# Antibody Fv against a Hyphomicrobiales RNA-binding protein: substitution log

MARQRERTDPPEPASPARQRIDLFIWHARFLRSRSAAADLVRKGHVRVNALRVTQPGHSLKTGDVLTLALPGRTWIVRVEAFSERRGPAEAGLALYTRLDAAMDATSA Target, an RNA-binding protein from Hyphomicrobiales (possibly one domain of it): the sequence that opens this line, numbered from 1.

Starting design, VH then VL, each chain numbered sequentially from its own first residue: VH: QVQLQQPGAELVKPGASVKVSCKASGYTSTGPAFYWVKQRPGQGLEWIGRIGTYYIVTNYNQKFKGKATLTVDKSSSTAYMQLSSLTSEDSAVYYCAIQLNLDRYYLDYWGQGTSVTVSS VL: DIVMTQSQKFMSTSVGDRVSVTCKASQNILSVLAWYQQKPGQSPKALIYSASTRASGVPDRFTGSGSGTDFTLTISNVQSEDLAEYFCQQFFSTSHTFGAGTKLELK

Predicted structure:
Amino acid sequence: MARQRERTDPPEPASPARQRIDLFIWHARFLRSRSAAADLVRKGHVRVNALRVTQPGHSLKTGDVLTLALPGRTWIVRVEAFSERRGPAEAGLALYTRLDAAMDATSA
Amino acid sequence: QVQLQQPGAELVKPGASVKVSCKASGYTSTGPAFYWVKQRPGQGLEWIGRIGTYYIVTNYNQKFKGKATLTVDKSSSTAYMQLSSLTSEDSAVYYCAIQLNLDRYYLDYWGQGTSVTVSS
Amino acid sequence: DIVMTQSQKFMSTSVGDRVSVTCKASQNILSVLAWYQQKPGQSPKALIYSASTRASGVPDRFTGSGSGTDFTLTISNVQSEDLAEYFCQQFFSTSHTFGAGTKLELK
């Protein structure tokens, strides 16, 4: 005899296959707030696969390469995953791979 | 001390499947990525695929889609690769390797390899 | 896929020499490249990551250089234990391809 699901709440939604770029920037902890992430995008400081994107709702997929012109330095990252929420620091680090980390260390 | 334990050898018949394990120990980070690499005798290294463990995300070499299936058991820190529909071309050493820090672009530690022999 | 080309399959050297192993990417991969050493009968060992950063415990005689498409692993003052096969690998794309390898042999 099959029993009902143990939970009485609706099933948790599956992790998204895509995510808005402003949410991703915020969840990955590049900026402290979603509104700051949206502003970064609107100001033309973000490229996706080398093309400038100004819409904060731009839909990302895993494998996309982002160029983020952040205060103090530019970051180039590849999207690895999406999370349902902004988590602790290690959760943010697991969302991307930084592609340009060594370039700053070898400026000499 | 980080260690990756693989079985040493698997002898299998053509057309069968094999599931190779890779048990990782000796690290405290959460969310490493496991990689699988094929090496035929006297030949180079061929990347098969990757599985992340913080978020379960797989990436495959297109050549191995349909041939290899990667899974992980996070509670036991064990990665698995299943090879299906085995032929003599699948006879090789299969390494698992681990990327502990996703900010560092290399495979920190490697298992000793599993020798898969496909023979009737 | 990004093709990684190691144009020399074999290189001959002598103890004390300086040797350079090259690796060329089919597109710009920034500096997202690693070098590995594999001795006969052994698993690969990481030497260099991010094109130029030595992995822990790797001697100073191993240096990595280059960016974009052209990369070099240089071994100064070659030792007998350096006689091995050397592979590059790119991590720029989600398809993490290797070069075909370069075997370093003693003259």

The site combines a helix, a strand and the loops beside them. In the starting model, VH covers the helical side. Y54 lies against the target's E90, A91 and A94. Y55 reaches A81, S83, A94 and L95, and its side chain hydrogen-bonds to the backbone of A91. R50 forms a salt bridge with E80, and Y105 in CDR-H3 sits on T97 and R98. VL covers the neighbouring strand and loop: L30 touches I76 and L99, V32 touches L99, S50 meets A102, and the backbones of F91, F92 and S93 hydrogen-bond to R78.

Every structure and binding outcome below is a computed estimate; none has been tested at the bench.

## 1. VH Y55N

Quick pass on Y55N: it seems to hurt predicted binding, and by a large margin. Y55, in CDR-H2, loses its broad contact with the target's A81, S83, A94 and L95 and its hydrogen bond to the backbone of A91. N55 only grazes A81, A94 and L95, and the whole pose shifts. A likely reason is that a small polar side chain cannot cover this mostly nonpolar patch. The baseline stays as it was.

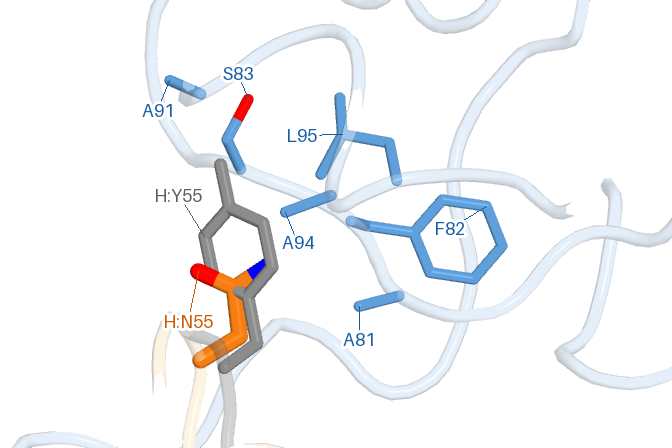
Close-up of VH Y55N, with the old side chain gray, the new one orange and target residues A81, F82, S83, A91, A94 and L95 blue. Throughout, dashed lines are the polar contacts of just the one model drawn; only those that persist from model to model count as bonds in the text.

## 2. VH Y55F + VL S31R

Relative to the baseline, Y55F + S31R probably binds about the same, by prediction. F55 gives up the tyrosine's hydrogen bond to the backbone of the target's A91 but still covers A81, S83, A91, A94 and L95. In CDR-L1, S31 has only a slight contact with the target's M103, while R31 lies firmly against it. The aromatic ring probably matters more at position 55 than the hydroxyl, though S31R could be masking a small loss. Neither substitution is carried forward.

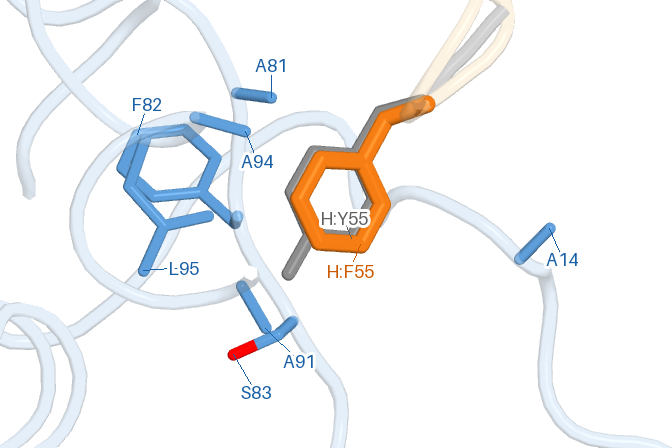
Close-up of VH Y55F, with target residues A14, A81, F82, S83, A91, A94 and L95.

## 3. VH T30N

Looked at T30N today. Predicted call: it does essentially nothing to binding. T30, in CDR-H1, sits at the edge of the site with a marginal contact to the target's E90. N30 makes a hydrogen bond to that same glutamate. The contacts do not explain why this gain brings no predicted benefit. The baseline keeps T30.

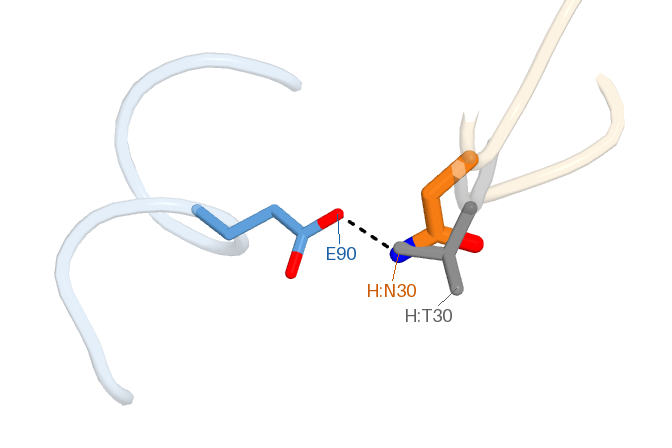
Close-up of VH T30N, with target residue E90.

## 4. VH Y54E + VL F91L

It is Y54E + F91L whose consequences are reported here: predicted binding worsens sharply. In the baseline, Y54 rests on the target's E90, A91 and A94, while F91 in CDR-L3 offers a backbone hydrogen bond to R78. The variant has no reliably modelled pose, so its new contacts cannot be read. One plausible problem is charge, since E54 would place a negative side chain near the target's negative E90. The pair alone cannot divide the blame, and both substitutions are dropped.

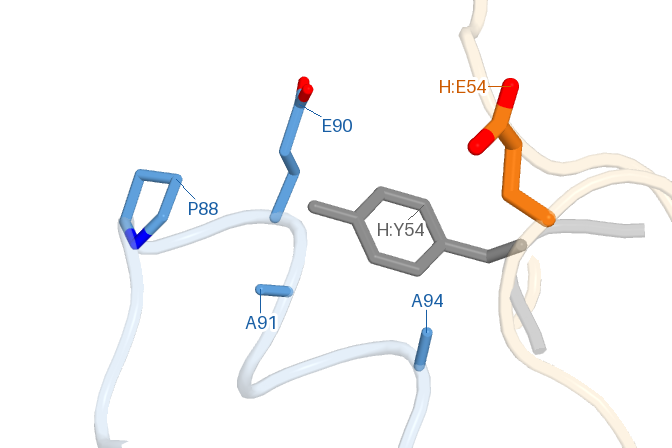
Close-up of VH Y54E, with the variant laid onto the earlier design's pose and target residues P88, E90, A91 and A94 drawn.

## 5. VL L30W

Judged against the baseline, the L30W variant's predicted hold on the target is looser. L30, in CDR-L1, touches the target's I76 and L99. W30 keeps I76 but loses L99, the pose shifts, and VH Y55 loses its hydrogen bond to the backbone of A91. The bulk of tryptophan is probably too much for the space leucine fills. L30 stays.

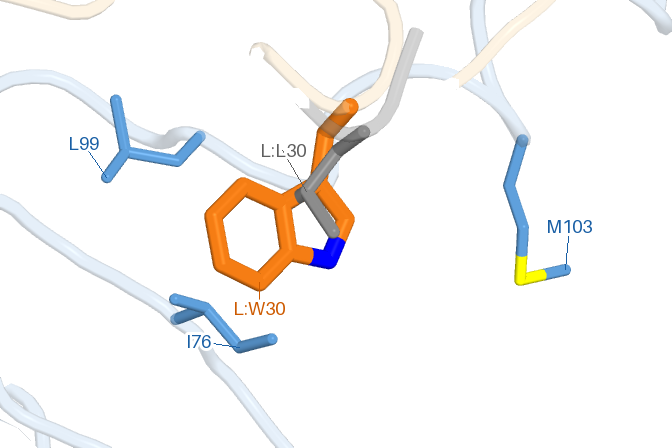
Close-up of VL L30W, with target residues I76, L99 and M103.

## 6. VH Y55S + VH D103E

Quick pass on Y55S + D103E: the pair seems to hurt predicted binding badly. Y55 carries the contacts to the target's A81, S83, A94 and L95 and the bond to the backbone of A91, whereas D103 in CDR-H3 has no lasting contact to lose. The variant's pose is too uncertain to show what replaces them. Serine's small size is a likely handicap at position 55, but D103E may contribute. The baseline is unchanged.

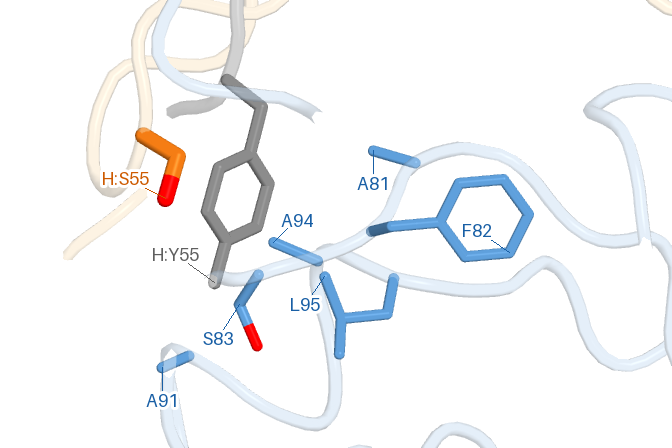
Close-up of VH Y55S, with target residues A81, F82, S83, A91, A94 and L95.

## 7. VH T30H + VH Y54R

Relative to the baseline, T30H + Y54R probably binds worse, according to the model. R54 still lies on the target's A91 and A94 but loses Y54's contact with E90, despite its opposite charge. H30 loses even T30's slight touch on E90, and across the interface VL L30 lets go of I76. Arginine's charge does not appear to make up for the missing aromatic ring, although T30H clouds that reading. Both substitutions are dropped.

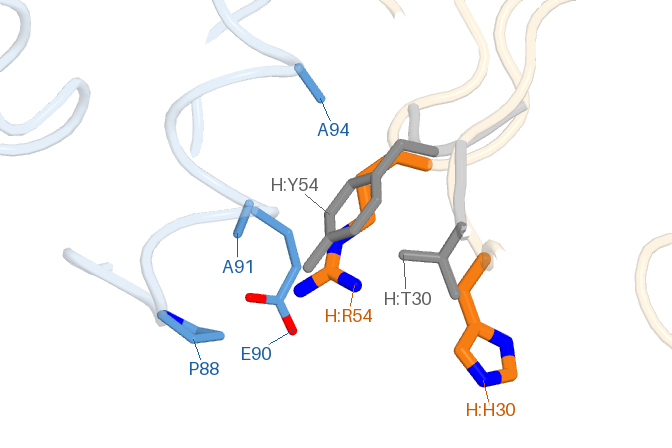
Close-up of VH Y54R and T30H, with target residues P88, E90, A91 and A94.

## 8. VH Y55S + VL L30I + VL F92T

Looked at Y55S + L30I + F92T today. Predicted call: binding is strongly reduced. All three positions work in the baseline: Y55 on the helix and nearby loop, L30 on the target's I76 and L99, and F92 on L99 with a backbone hydrogen bond to R78. No dependable pose emerges for the variant. Serine and threonine both take away aromatic surface, which may be the trouble, but the three effects cannot be separated. None is kept.

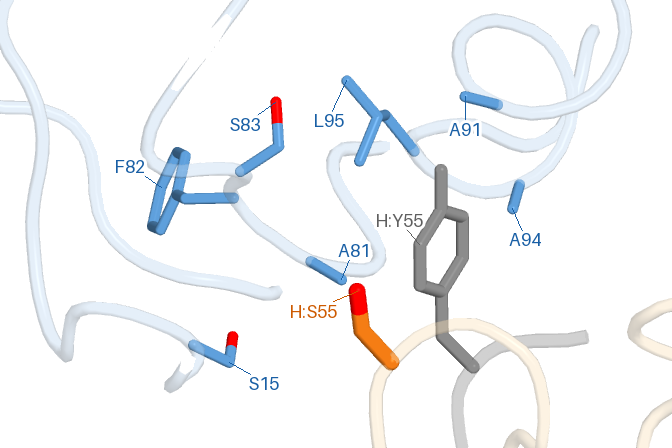
Close-up of VH Y55S, with target residues S15, A81, F82, S83, A91, A94 and L95.

## 9. VH Y54N + VL T94Y

It is Y54N + T94Y whose consequences are reported here: predicted binding worsens. N54 exchanges Y54's contact with the target's E90, A91 and A94 for a hydrogen bond to E90. In CDR-L3, T94 has only weak contact with G63 and R78, while Y94 covers T62, G63 and E80 and bonds to the backbone of E80. The pose shifts, however, and Y55 gains E90 but loses A81, S83 and its bond to A91. The new polar contacts probably do not repay the lost aromatic ones. The baseline stands.

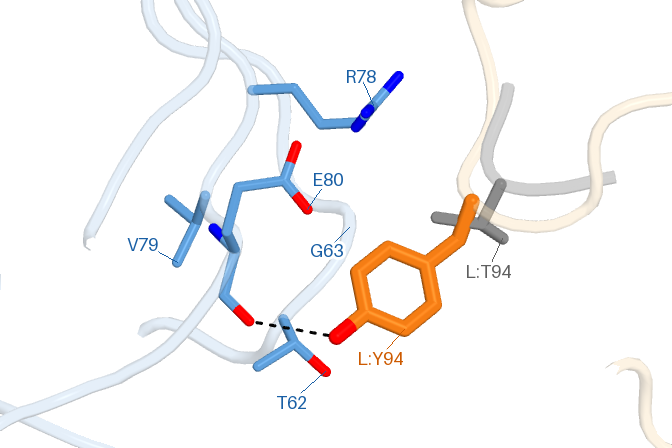
Close-up of VL T94Y, with target residues T62, G63, R78, V79 and E80.

## 10. VH Y54G

Judged against the baseline, the Y54G variant's predicted hold is looser. Glycine has no side chain to replace Y54's contact with the target's E90, A91 and A94. The pose shifts, and neighbouring Y55 turns up against E90 while losing A81, S83 and its hydrogen bond to the backbone of A91. With no partner substitution involved, the simplest inference is that the missing tyrosine side chain is the cause. Y54 stays.

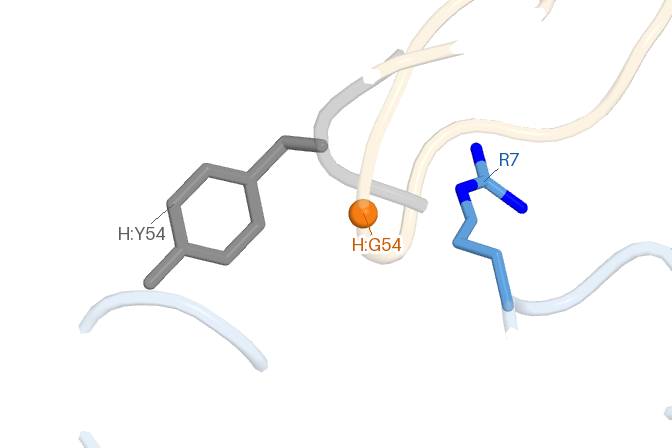
Close-up of VH Y54G, with the old binder laid onto the new pose and target residue R7 drawn.

## 11. VH G31L

Quick pass on G31L: it seems to help predicted binding. G31, in CDR-H1, makes no lasting contact with the target. L31 lies against L93 and A94 on the helix, and VH Y105 also picks up L99. The likely gain is simply a side chain able to reach the target where glycine has none. G31L is carried forward, and the baseline now contains L31.

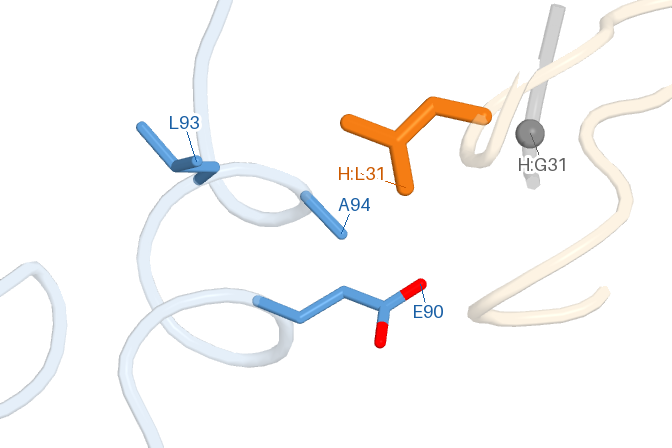
Close-up of VH G31L, with target residues E90, L93 and A94.

## 12. VL F91L

Relative to the new baseline, F91L probably binds about the same, by prediction. F91's listed contact is a hydrogen bond from its backbone to the target's R78, and L91 keeps it. Elsewhere, VH Y105 and VL S50 both gain contact with A102. A backbone bond can survive a change of side chain, which fits the result. It also makes Y54E the likelier culprit in candidate 4, though the baseline has changed since then. F91 is retained.

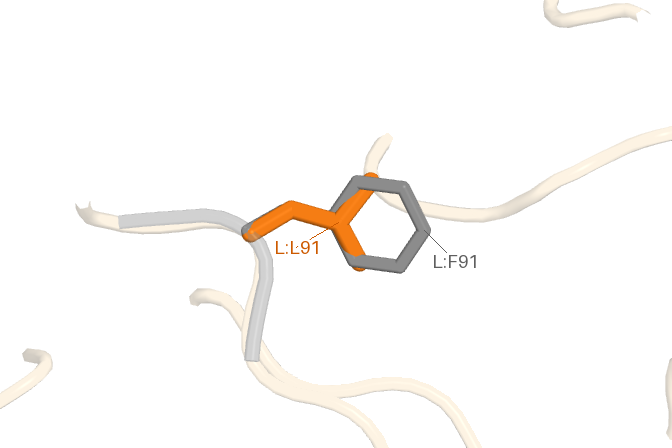
Close-up of VL F91L, with no target residue close enough to be drawn.

## 13. VH L31K

Looked at L31K today. Predicted call: it does next to nothing to binding. L31 rests on the target's L93 and A94. K31 gives up both and makes only a light contact with E90, while VL S50 gains A102. Lysine's positive charge near the negative E90 may offset the lost nonpolar contact. Position 31 therefore does not appear to depend on a greasy side chain. The baseline keeps L31.

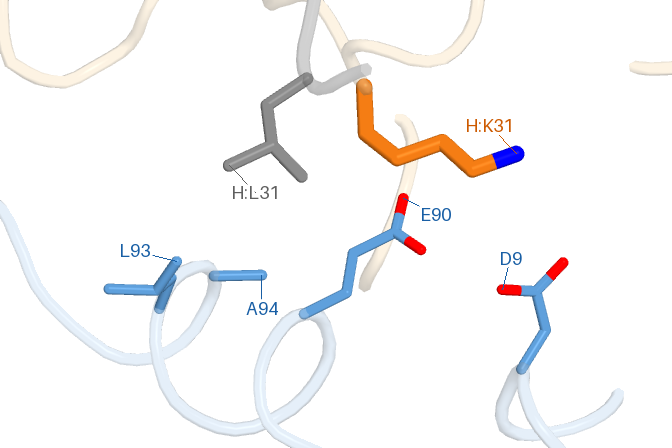
Close-up of VH L31K, with target residues D9, E90, L93 and A94.

## 14. VH T58A + VH D103N + VL H96S

It is T58A + D103N + H96S whose consequences are reported here: predicted binding improves. N103 makes a hydrogen bond to the backbone of the target's R98, where D103 only brushed R98 and A101. Position 58 has no lasting contact before or after, and S96 loses H96's faint touch on R78. VL L30 gains M103 and S50 gains A102. The neutral amide at 103 may suit this spot better than the acid, but the trio does not isolate it. All three substitutions join the baseline.

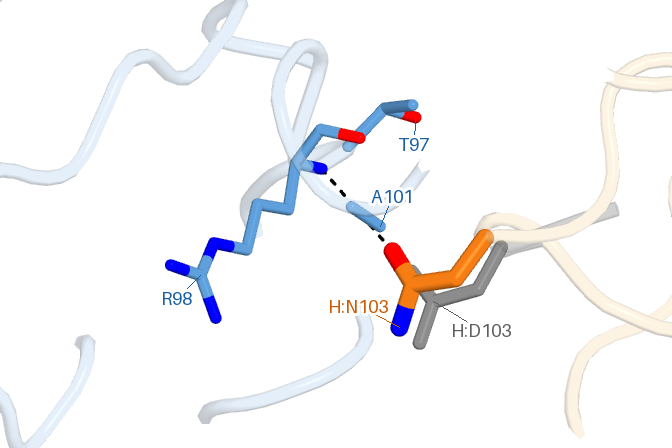
Close-up of VH D103N, with target residues T97, R98 and A101.

## 15. VH Y55L

Judged against the updated baseline, the Y55L variant's predicted hold is looser. L55 keeps only the target's A94, losing A81, S83, A91, L95 and the hydrogen bond to the backbone of A91. VH Y105 gains A101, but VL L30 loses M103 and T94 loses R78. Leucine is nonpolar yet smaller than tyrosine and not aromatic, so greasiness alone is probably not enough here. Y55 stays.

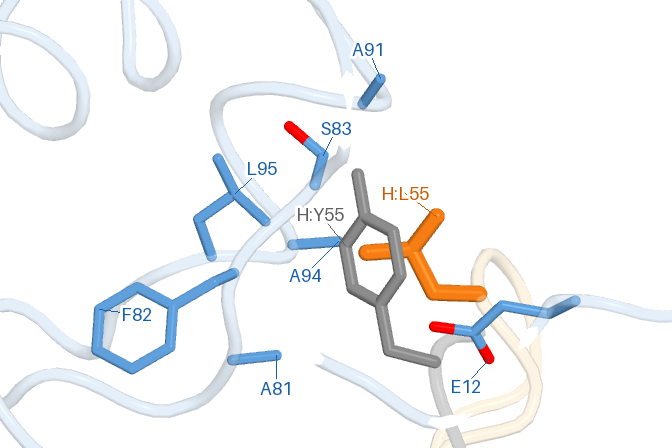
Close-up of VH Y55L, with target residues E12, A81, F82, S83, A91, A94 and L95.

## 16. VH N103D + VL S96H

Quick pass on N103D + S96H: the pair seems to hurt predicted binding. These substitutions restore two earlier residues while leaving A58 in place. D103 loses N103's hydrogen bond to the backbone of the target's R98, and H96 regains only a faint touch on R78. VL S93 and T94 lose their contacts with R78, and L30 loses M103. The lost bond at 103 is a plausible cause, but S96H cannot be excluded. N103 and S96 remain.

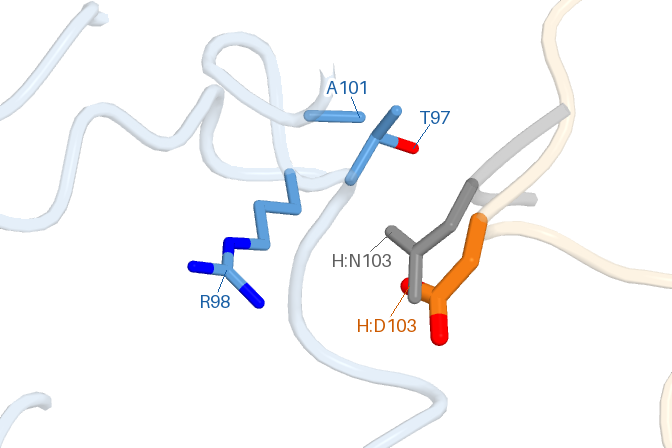
Close-up of VH N103D, with target residues T97, R98 and A101.

## 17. VH Y54F

Relative to the baseline, Y54F probably binds about the same, by prediction. F54 keeps all three of Y54's contacts, with the target's E90, A91 and A94. The one listed loss is elsewhere, where VH Y105 no longer touches L99. The aromatic ring appears to do the work at position 54, with the hydroxyl dispensable. Y54 is kept.

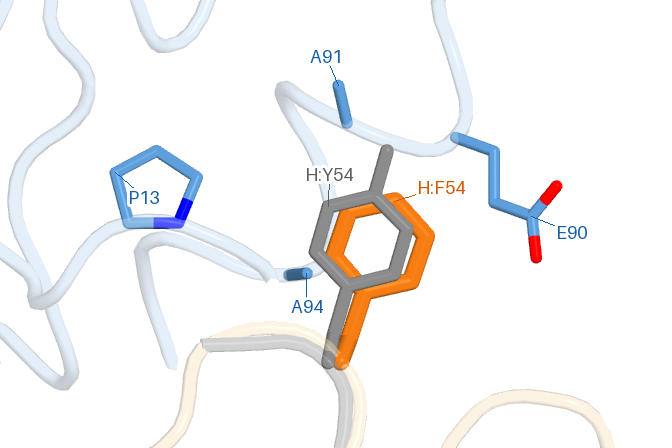
Close-up of VH Y54F, with target residues P13, E90, A91 and A94.

## 18. VH Y105F + VL V32A

Looked at Y105F + V32A today. Predicted call: the pair enhances binding. F105 still covers the target's T97 and L99 but gives up R98, A102 and the hydrogen bond to the backbone of R98. A32 loses V32's contact with L99. These contacts do not explain the improvement, and the two substitutions were not separated. Both enter the baseline.

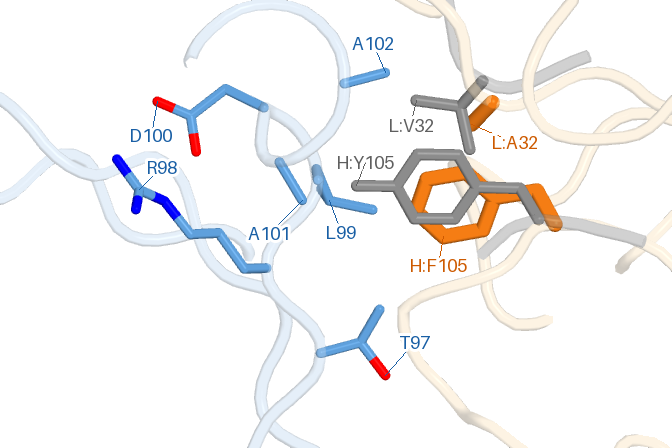
Close-up of VH Y105F and VL V32A, with target residues T97, R98, L99, D100, A101 and A102.

## Overall best

The last baseline is the overall best, predicted to bind far better than the start. It carries G31L, T58A, D103N and Y105F in VH, and V32A and H96S in VL.

Final design, VH then VL: VH: QVQLQQPGAELVKPGASVKVSCKASGYTSTLPAFYWVKQRPGQGLEWIGRIGTYYIVANYNQKFKGKATLTVDKSSSTAYMQLSSLTSEDSAVYYCAIQLNLNRFYLDYWGQGTSVTVSS VL: DIVMTQSQKFMSTSVGDRVSVTCKASQNILSALAWYQQKPGQSPKALIYSASTRASGVPDRFTGSGSGTDFTLTISNVQSEDLAEYFCQQFFSTSSTFGAGTKLELK

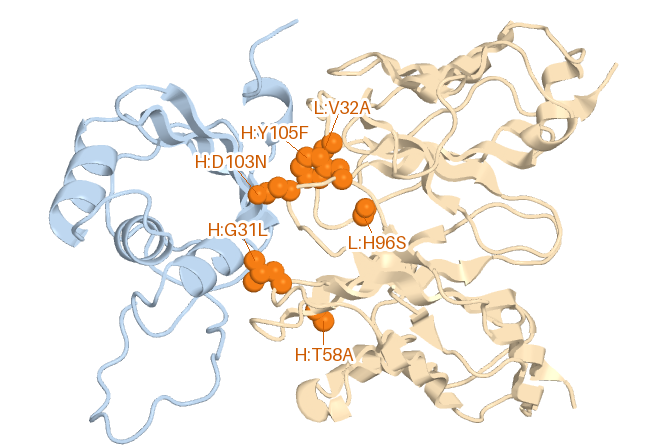
The whole final complex, with the target pale blue, the binder pale orange and the side chains that differ from the start shown as orange spheres.

## What this target wants from a binder

The predictions favor an aromatic pair in CDR-H2. At VH 54, phenylalanine matches tyrosine against the target's E90, A91 and A94, while glycine alone is worse. Asparagine, arginine and glutamate also fare worse, though each came with a partner. At VH 55, a broad aromatic side chain suits the patch around A81, S83, A91, A94 and L95. Asparagine and leucine each fail there alone, serine fails in company, and phenylalanine holds level alongside S31R. Avoid small or non-aromatic residues at both positions.

At VH 31, a side chain that reaches the helix is favored over glycine, and leucine and lysine come out level. At VH 103, asparagine looks better than aspartate near the target's R98, but VL 96 changed with it both times. Phenylalanine at VH 105 is acceptable together with alanine at VL 32, with the credit unassigned.

On the VL side, keep leucine at 30, where it meets I76, L99, D100 and M103 in the final model; tryptophan is predicted to be worse. The backbone bonds from F91 and F92 to R78 persist in the final model, and position 91 tolerates leucine. VH R50 keeps its salt bridge with E80, but it was never varied, so its importance remains untested. More broadly, an added polar contact is no guarantee of a predicted gain, especially when it costs aromatic cover over the helix.